Student: An arginine on one strand of the target, a bacterial PhnB-like domain-containing protein, meets two aspartates of a 63-residue minibinder.

The target is: MSVVPCLWFESEAAEAAEFYVGLLPGSRLTGRMDGPPGQPPVSVDFELQGQRMLALNGRSAGQPGFTDALSLQIEADSQEEIDRLWDALIANGGAPGRCGWLRDRFGVSWQVVPARWAELLQQPDPQAAKRVMEAMMRMDRLVIAELEAAAAG

The starting binder is: GKLSVATAATLFFHLLSPIAAANDGDDDVDANIESKIDQVFDKIARSEDGKIDADVFMSILRQ

In silico complex, binder last:
């Protein structure tokens, strides 16, 4: 028994799955259900770093699309990874948000955060915690060195 | 109950960051968020135990 998140696209399921598995190390395509010749597949199975995922086509214009009420959070290990993921996810019709939030070109919401973001907020000095909080709220893409500098004062 | 500075900061990030992201460029939303941060951390800084009452925290959050 398992729970598999399903992303419901109009016709972009294969393009999206290929994009995500190419972006996230340790990810792979695992299967697909083909449609008629010359048509997009019905669905694509994939894994994001061990998490099974389903991309499904067939959402019509009259049905709700993706909203920020559901998002995928990436805990990135370095500024280099934050920058790479951020730039790739907002490219080609995506959009940056604030505080590490963004929407990709398919309308899927993501957060790109430092893996140790909670430690940066958990300062014993309340004024340091406040400075880190204020810095995070002013950022679009999160910058670890700036958060560390805010903590230090 | 009472919230530590670490708990309050973590809760504020989870509760306020999606609001900031959803309302990017709205100066009234930004000012409201900044005011809530100021009020909570000022109360923590003035407290004897470095904590804030959960009901007071929620009252500020709802402003």
């Amino acid at each position: 028994m398992s729970v598999v998140p399903c992303l419901w696209f109009e016709s972009e399921a294969a393009e999206a799955a290929e994009f995500y598995v190419g972006l996230l190390p340790g990810s792979r395509l695992t299967g697909r259900m083909d449609g008629p010749p010359g048509q997009p597949p019905v669905s694509v199975d994939f894994e994001l770093q061990g998490q099974r995922m389903l991309a499904l086509n067939g959402r019509s214009a009259g049905q709700p699309g993706f909203t920020d009420a559901l998002s995928l959070q990436i805990e990135a290990d370095s500024q280099e990874e934050i920058d790479r993921l951020w730039d790739a996810l907002i490219a080609n019709g995506g959009a940056p948000g604030r505080c590490g939030w963004l929407r990709d070109r398919f309308g899927v919401s993501w957060q790109v955060v430092p893996a140790r973001w909670a430690e940066l907020l958990q300062q014993p000095d309340p004024q340091a915690a406040k400075r880190v909080m204020e810095a995070m709220m002013r950022m679009d893409r999160l910058v670890i060195a700036e958060l560390e500098a805010a903590a230090a004062g | 109950g009472k919230l530590s500075v670490a708990t309050a900061a973590t809760l504020f990030f989870h509760l306020l960051s999606p609001i900031a992201a959803a309302n990017d460029g709205d100066d009234d939303v930004d000012a409201n968020i900044e005011s809530k941060i100021d009020q909570v951390f000022d109360k923590i800084a003035r407290s004897e135990d470095g904590k804030i009452d959960a009901d007071v925290f929620m009252s500020i959050l709802r402003q």

How do they fit together?

Tutor: That is the target's Arg98. The binder's two helices also cover a largely hydrophobic surface including the target's Trp117, Pro126, Met133 and Met137. Every residue we discuss numbered above 63 is the target's. The complexes are models, and the binding outcomes are predictions drawn from them, not measurements.

Student: If Leu16Trp goes into the binder, is the complex more or less stable?

Tutor: About equally stable, by prediction. Leu16, in the first helix, rests against Met137. Tryptophan only grazes it, while Ile33 gains contact with Met137 and Phe13 with Cys99, perhaps compensating. The start remains the running best.

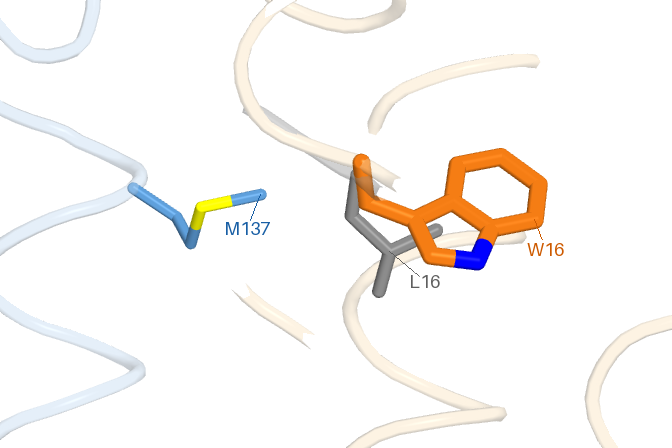
Leu16Trp beside Met137, with the old side chain gray, the new one orange and target residues blue. Each close-up shows one of several predicted models, with close polar atoms joined by dashes; the text follows the consensus of the predictions, so the two can differ.

Student: Does Ile37Tyr leave binding increased, decreased or unchanged?

Tutor: Predicted binding is decreased. Ile37, in the second helix, lies against Lys130 and Met133. The mutant cannot be placed reliably, so crowding by the larger ring is only a guess.

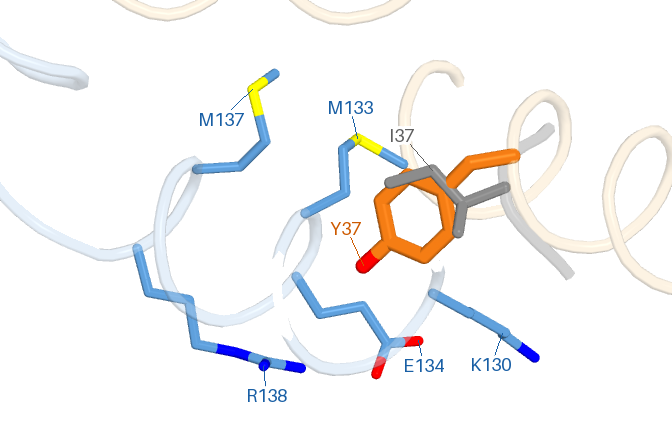
Ile37Tyr with the target's Lys130, Met133, Glu134 and Met137.

Student: How would you characterise Phe41Leu?

Tutor: Impaired binding is predicted. Phe41, also in the second helix, covers Ala129 and Lys130. Leucine may offer too little surface, but there is no dependable structure to confirm that.

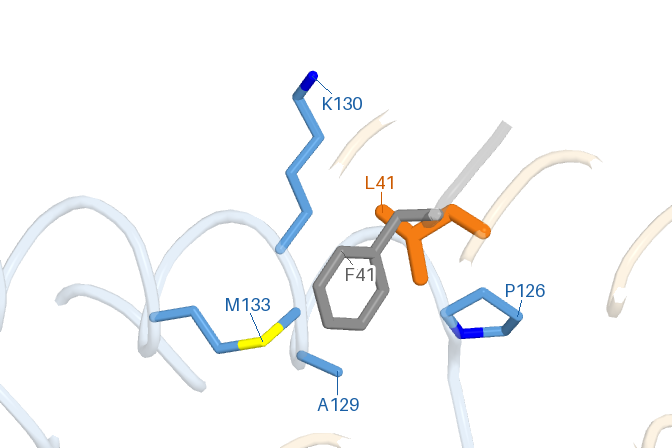
Phe41Leu with the target's Pro126, Ala129, Lys130 and Met133.

Student: Any binding penalty from His14Tyr?

Tutor: None predicted, and no bonus either. Both rings lean on Trp117 from the first helix. A new hydrogen bond from Ser17 to Trp101 brings no evident advantage, and histidine stays.

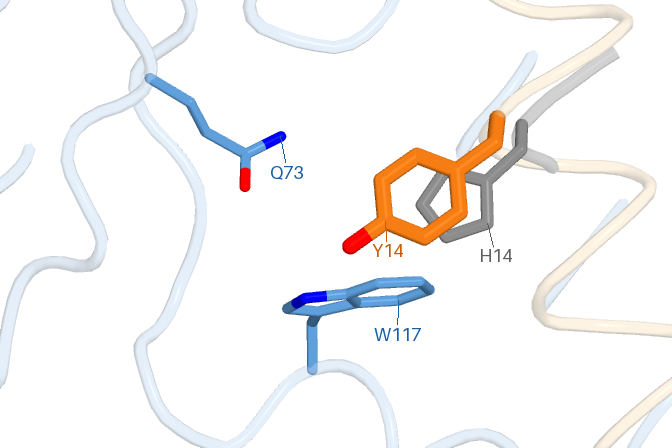
His14Tyr with the target's Gln73 and Trp117.

Student: Is Phe41Trp deleterious?

Tutor: No, it is computed to be neutral. Tryptophan keeps Ala129 and Lys130, reaches Pro126 and Met133, and hydrogen-bonds to the Pro126 backbone. A larger aromatic evidently fits, but extra contacts need not mean improvement, and it is not kept.

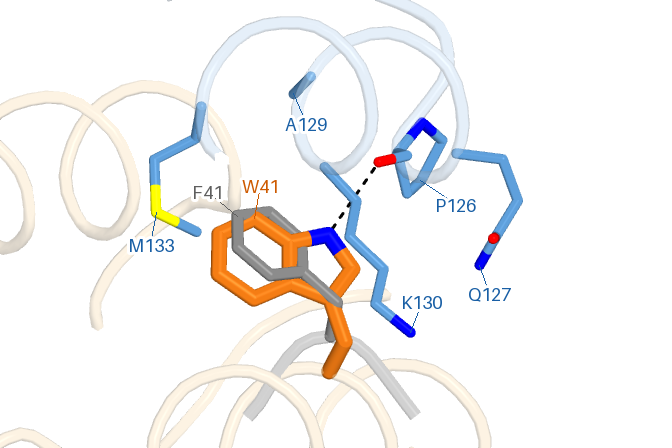
Phe41Trp with the target's Pro126, Ala129, Lys130 and Met133.

Student: Would Phe41Glu count as affinity-maturing?

Tutor: No, it erodes predicted affinity. No trustworthy arrangement emerges. A carboxylate might seem suited to Lys130, but the ring probably uses that lysine's hydrocarbon stem and Ala129, both poor partners for a charge.

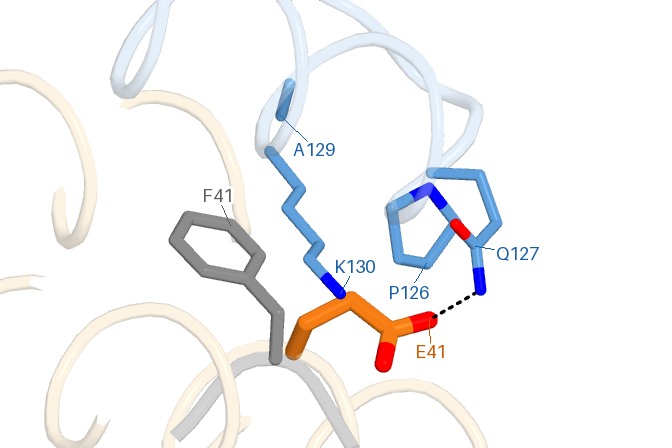
Phe41Glu with the target's Pro126, Ala129 and Lys130.

Student: Is the complex more or less stable with Asp30Ile?

Tutor: About equally stable in the model. This second-helix position trades a salt bridge with Arg98 for packing against it. Ala20 also settles against Arg98, and Asp24 no longer sits near the like-charged Asp140. Gains and losses may cancel, and the start is still the running best.

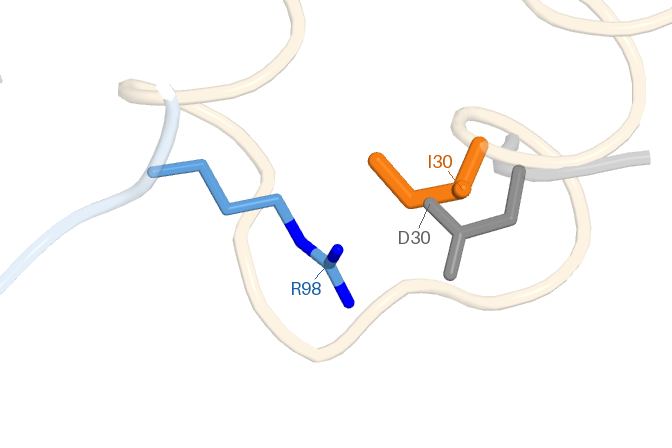
Asp30Ile with the target's Arg98.

Student: How would you classify the effect of Asp24Lys?

Tutor: Predicted binding is greatly increased. Asp24, in the loop between the helices, forms a salt bridge with Arg98 but lies near the negative Asp140. Lysine pairs with Asp140 instead, runs along Gly97 and Arg98, and hydrogen-bonds to the backbones of Pro96 and Gly97. Turning repulsion into attraction is a likely reason.

Elsewhere, Val5 gains Pro124, Ile33 gains Met137, and Thr10 hydrogen-bonds to Gln122. This mutant becomes the running best.

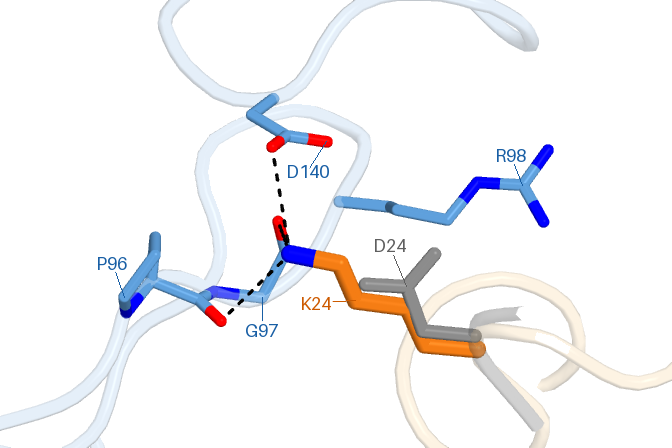
Asp24Lys with the target's Pro96, Gly97, Arg98 and Asp140.

Student: On that background, what is the outcome of Phe41Lys?

Tutor: Severely impaired binding, by prediction. Phe41 now touches Met133 as well as Ala129 and Lys130. The mutant's placement is uncertain, but lysine plausibly sacrifices that packing while putting positive charge beside Lys130.

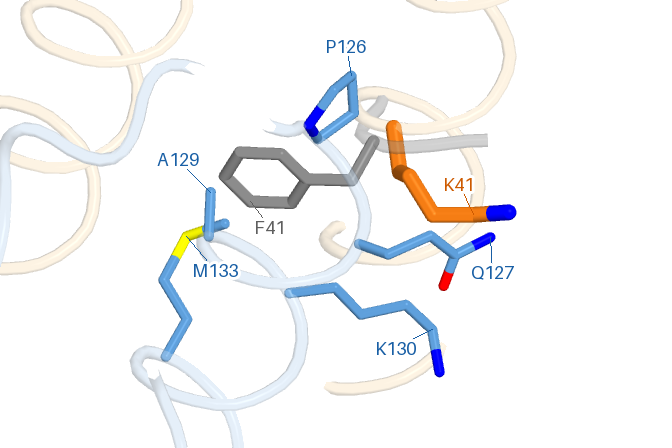
Phe41Lys with the target's Ala129, Lys130 and Met133.

Student: Any penalty from Phe13Lys?

Tutor: Yes, a predicted penalty. From the first helix, Phe13 nestles among Trp117, Leu121 and Met136. Lysine keeps Trp117 and Met136 but loses Leu121. Val5 also leaves Pro124, and Thr10 leaves Trp117 and Gln122. This greasy patch seems to prefer a ring to a charged chain.

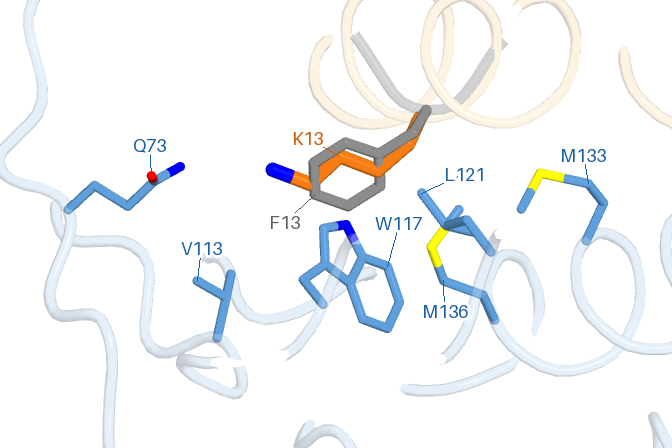
Phe13Lys with the target's Trp117, Leu121 and Met136.

Student: Is Ile44Leu deleterious to binding?

Tutor: No, it is expected to be neutral. Either isomer meets Pro126 from the second helix. The Val5 contact with Pro124, the Ala9 contact with Leu121 and the Thr10 bond to Gln122 disappear without apparent cost. Isoleucine stays.

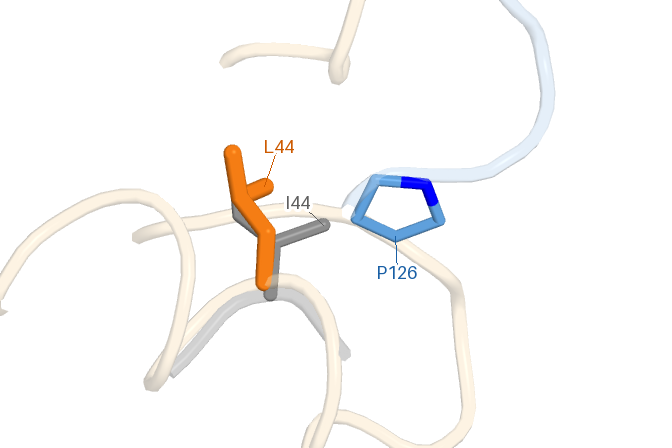
Ile44Leu with the target's Pro126.

Student: Would Leu16Val mature affinity?

Tutor: Yes, predicted affinity rises greatly. Valine still touches Met137, while Phe12 gains Met137, Phe13 gains Met133 and Ile37 gains Glu134, although Ala9 loses Leu121. The shorter side chain may let its neighbours settle closer, a benefit that bulky tryptophan, though tolerated, does not match. Val16 joins Lys24 in the running best.

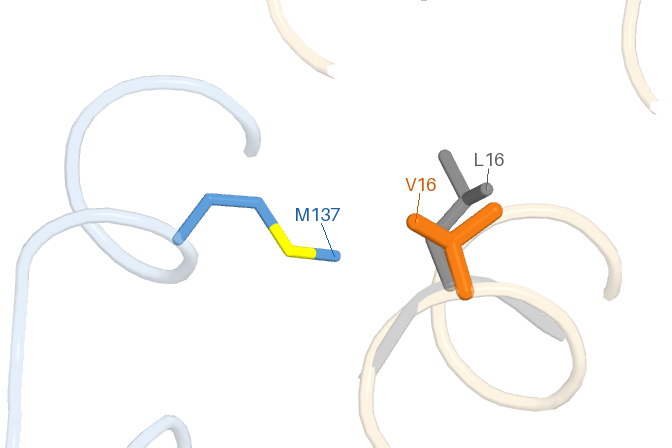
Leu16Val with the target's Met137.

Student: With Val5Thr, is the complex more or less stable?

Tutor: Less stable, as modelled. Val5, early in the first helix, spans Pro124 and Pro126. Threonine keeps only Pro126, and the Thr10 bond to Gln122 goes. The shapes are similar, so the likely cost is a hydroxyl where the prolines favor a methyl.

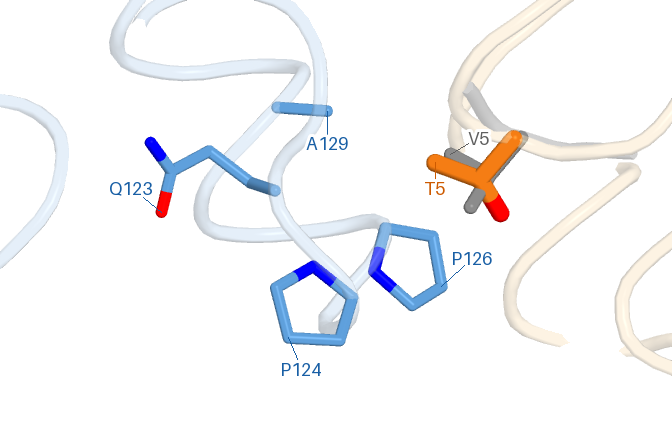
Val5Thr with the target's Pro124 and Pro126.

Student: Is binding increased, decreased or unchanged by Asn23Glu?

Tutor: Decreased, the prediction says. Asn23, at the end of the first helix, merely brushes Arg98, and glutamate finds no lasting partner. The contacts do not explain this loss.

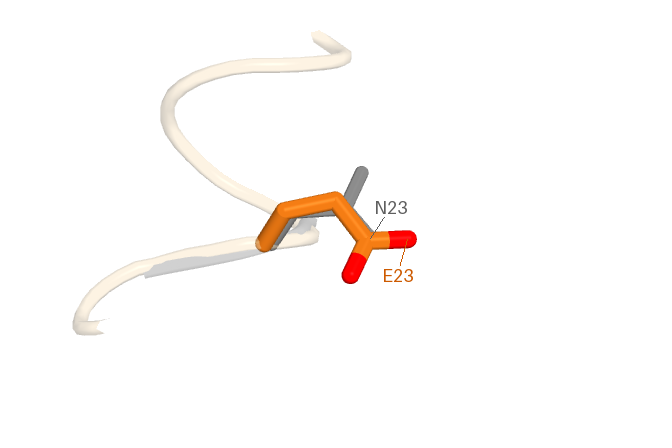
Asn23Glu, with no target residue near enough to draw.

Student: How would you characterise His14Arg?

Tutor: Improved binding is predicted. Arginine lies against Trp117 as histidine does, while the Thr10 bond to Gln122 is lost. A cation against the indole ring could explain why arginine helps where tyrosine is neutral, though the contacts alone do not establish it. Arg14 enters the running best.

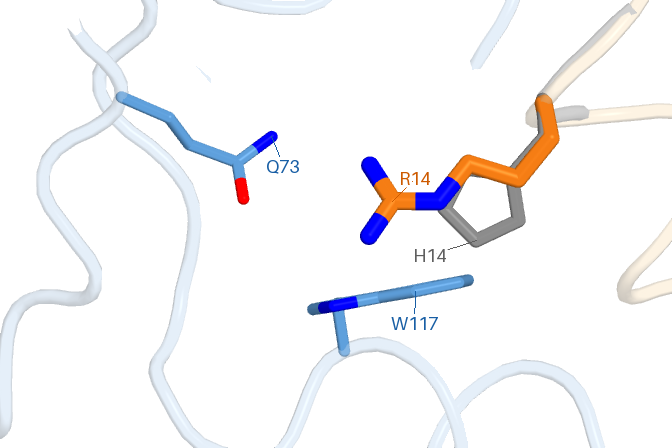
His14Arg with the target's Gln73 and Trp117.

Student: Does Ala20Gly carry a penalty?

Tutor: Yes, a computed penalty. Ala20 presses on Arg98, which glycine hardly reaches, and a new contact between Ser17 and Met137 does not make up for it. Glycine's flexibility may also loosen the first helix.

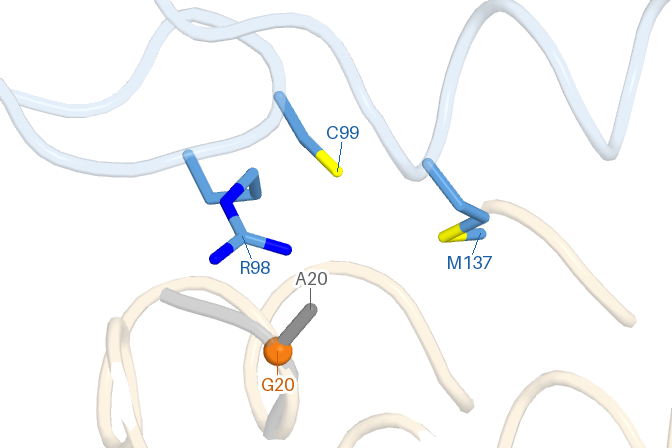
Ala20Gly with the target's Arg98, Cys99 and Met137.

Student: Is Ala45Gln deleterious?

Tutor: No, it is predicted to be neutral. This second-helix position exchanges contact with Pro126 for contact with Gln127, apparently an even trade. Alanine stays.

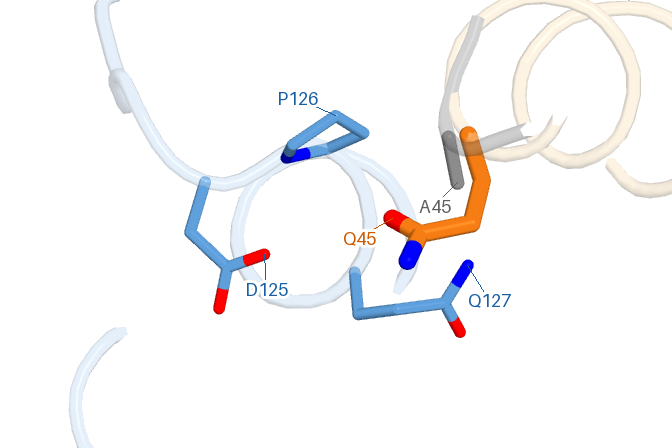
Ala45Gln with the target's Pro126 and Gln127.

Student: Which design ranks highest overall?

Tutor: The one carrying His14Arg, Leu16Val and Asp24Lys, which has a confidently modelled interface and is predicted to bind far better than the start.

Its sequence is: GKLSVATAATLFFRLVSPIAAANKGDDDVDANIESKIDQVFDKIARSEDGKIDADVFMSILRQ

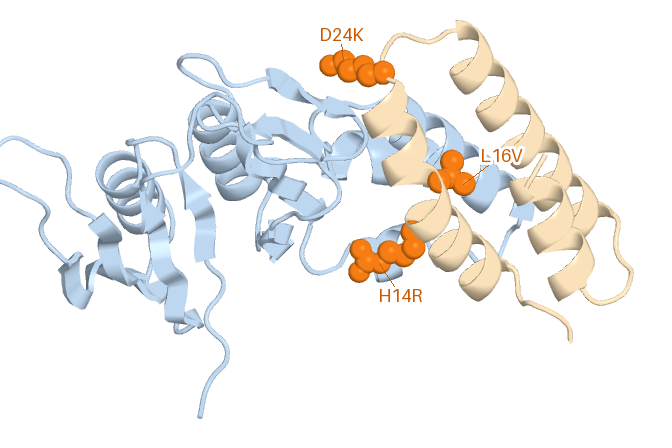
The final complex, with the target pale blue, the binder pale orange and the side chains from His14Arg, Leu16Val and Asp24Lys as orange spheres.

Student: So what does this target want from a binder?

Tutor: The predictions favor a hydrophobic centre with well-placed positive charges. On the binder, that means lysine at 24 for Asp140 and the nearby strand backbone, arginine at 14 against Trp117, and compact valine at 16 against Met137. They also favor phenylalanine at 13, an aromatic at 41, isoleucine at 37, valine at 5 by the prolines and alanine at 20 against Arg98. Positions 30, 44 and 45 tolerate the replacements tried.

They disfavor lysine at 13, leucine or either charge at 41, tyrosine at 37, threonine at 5, glycine at 20, glutamate at 23, and an aspartate at 24 facing the target's Asp140.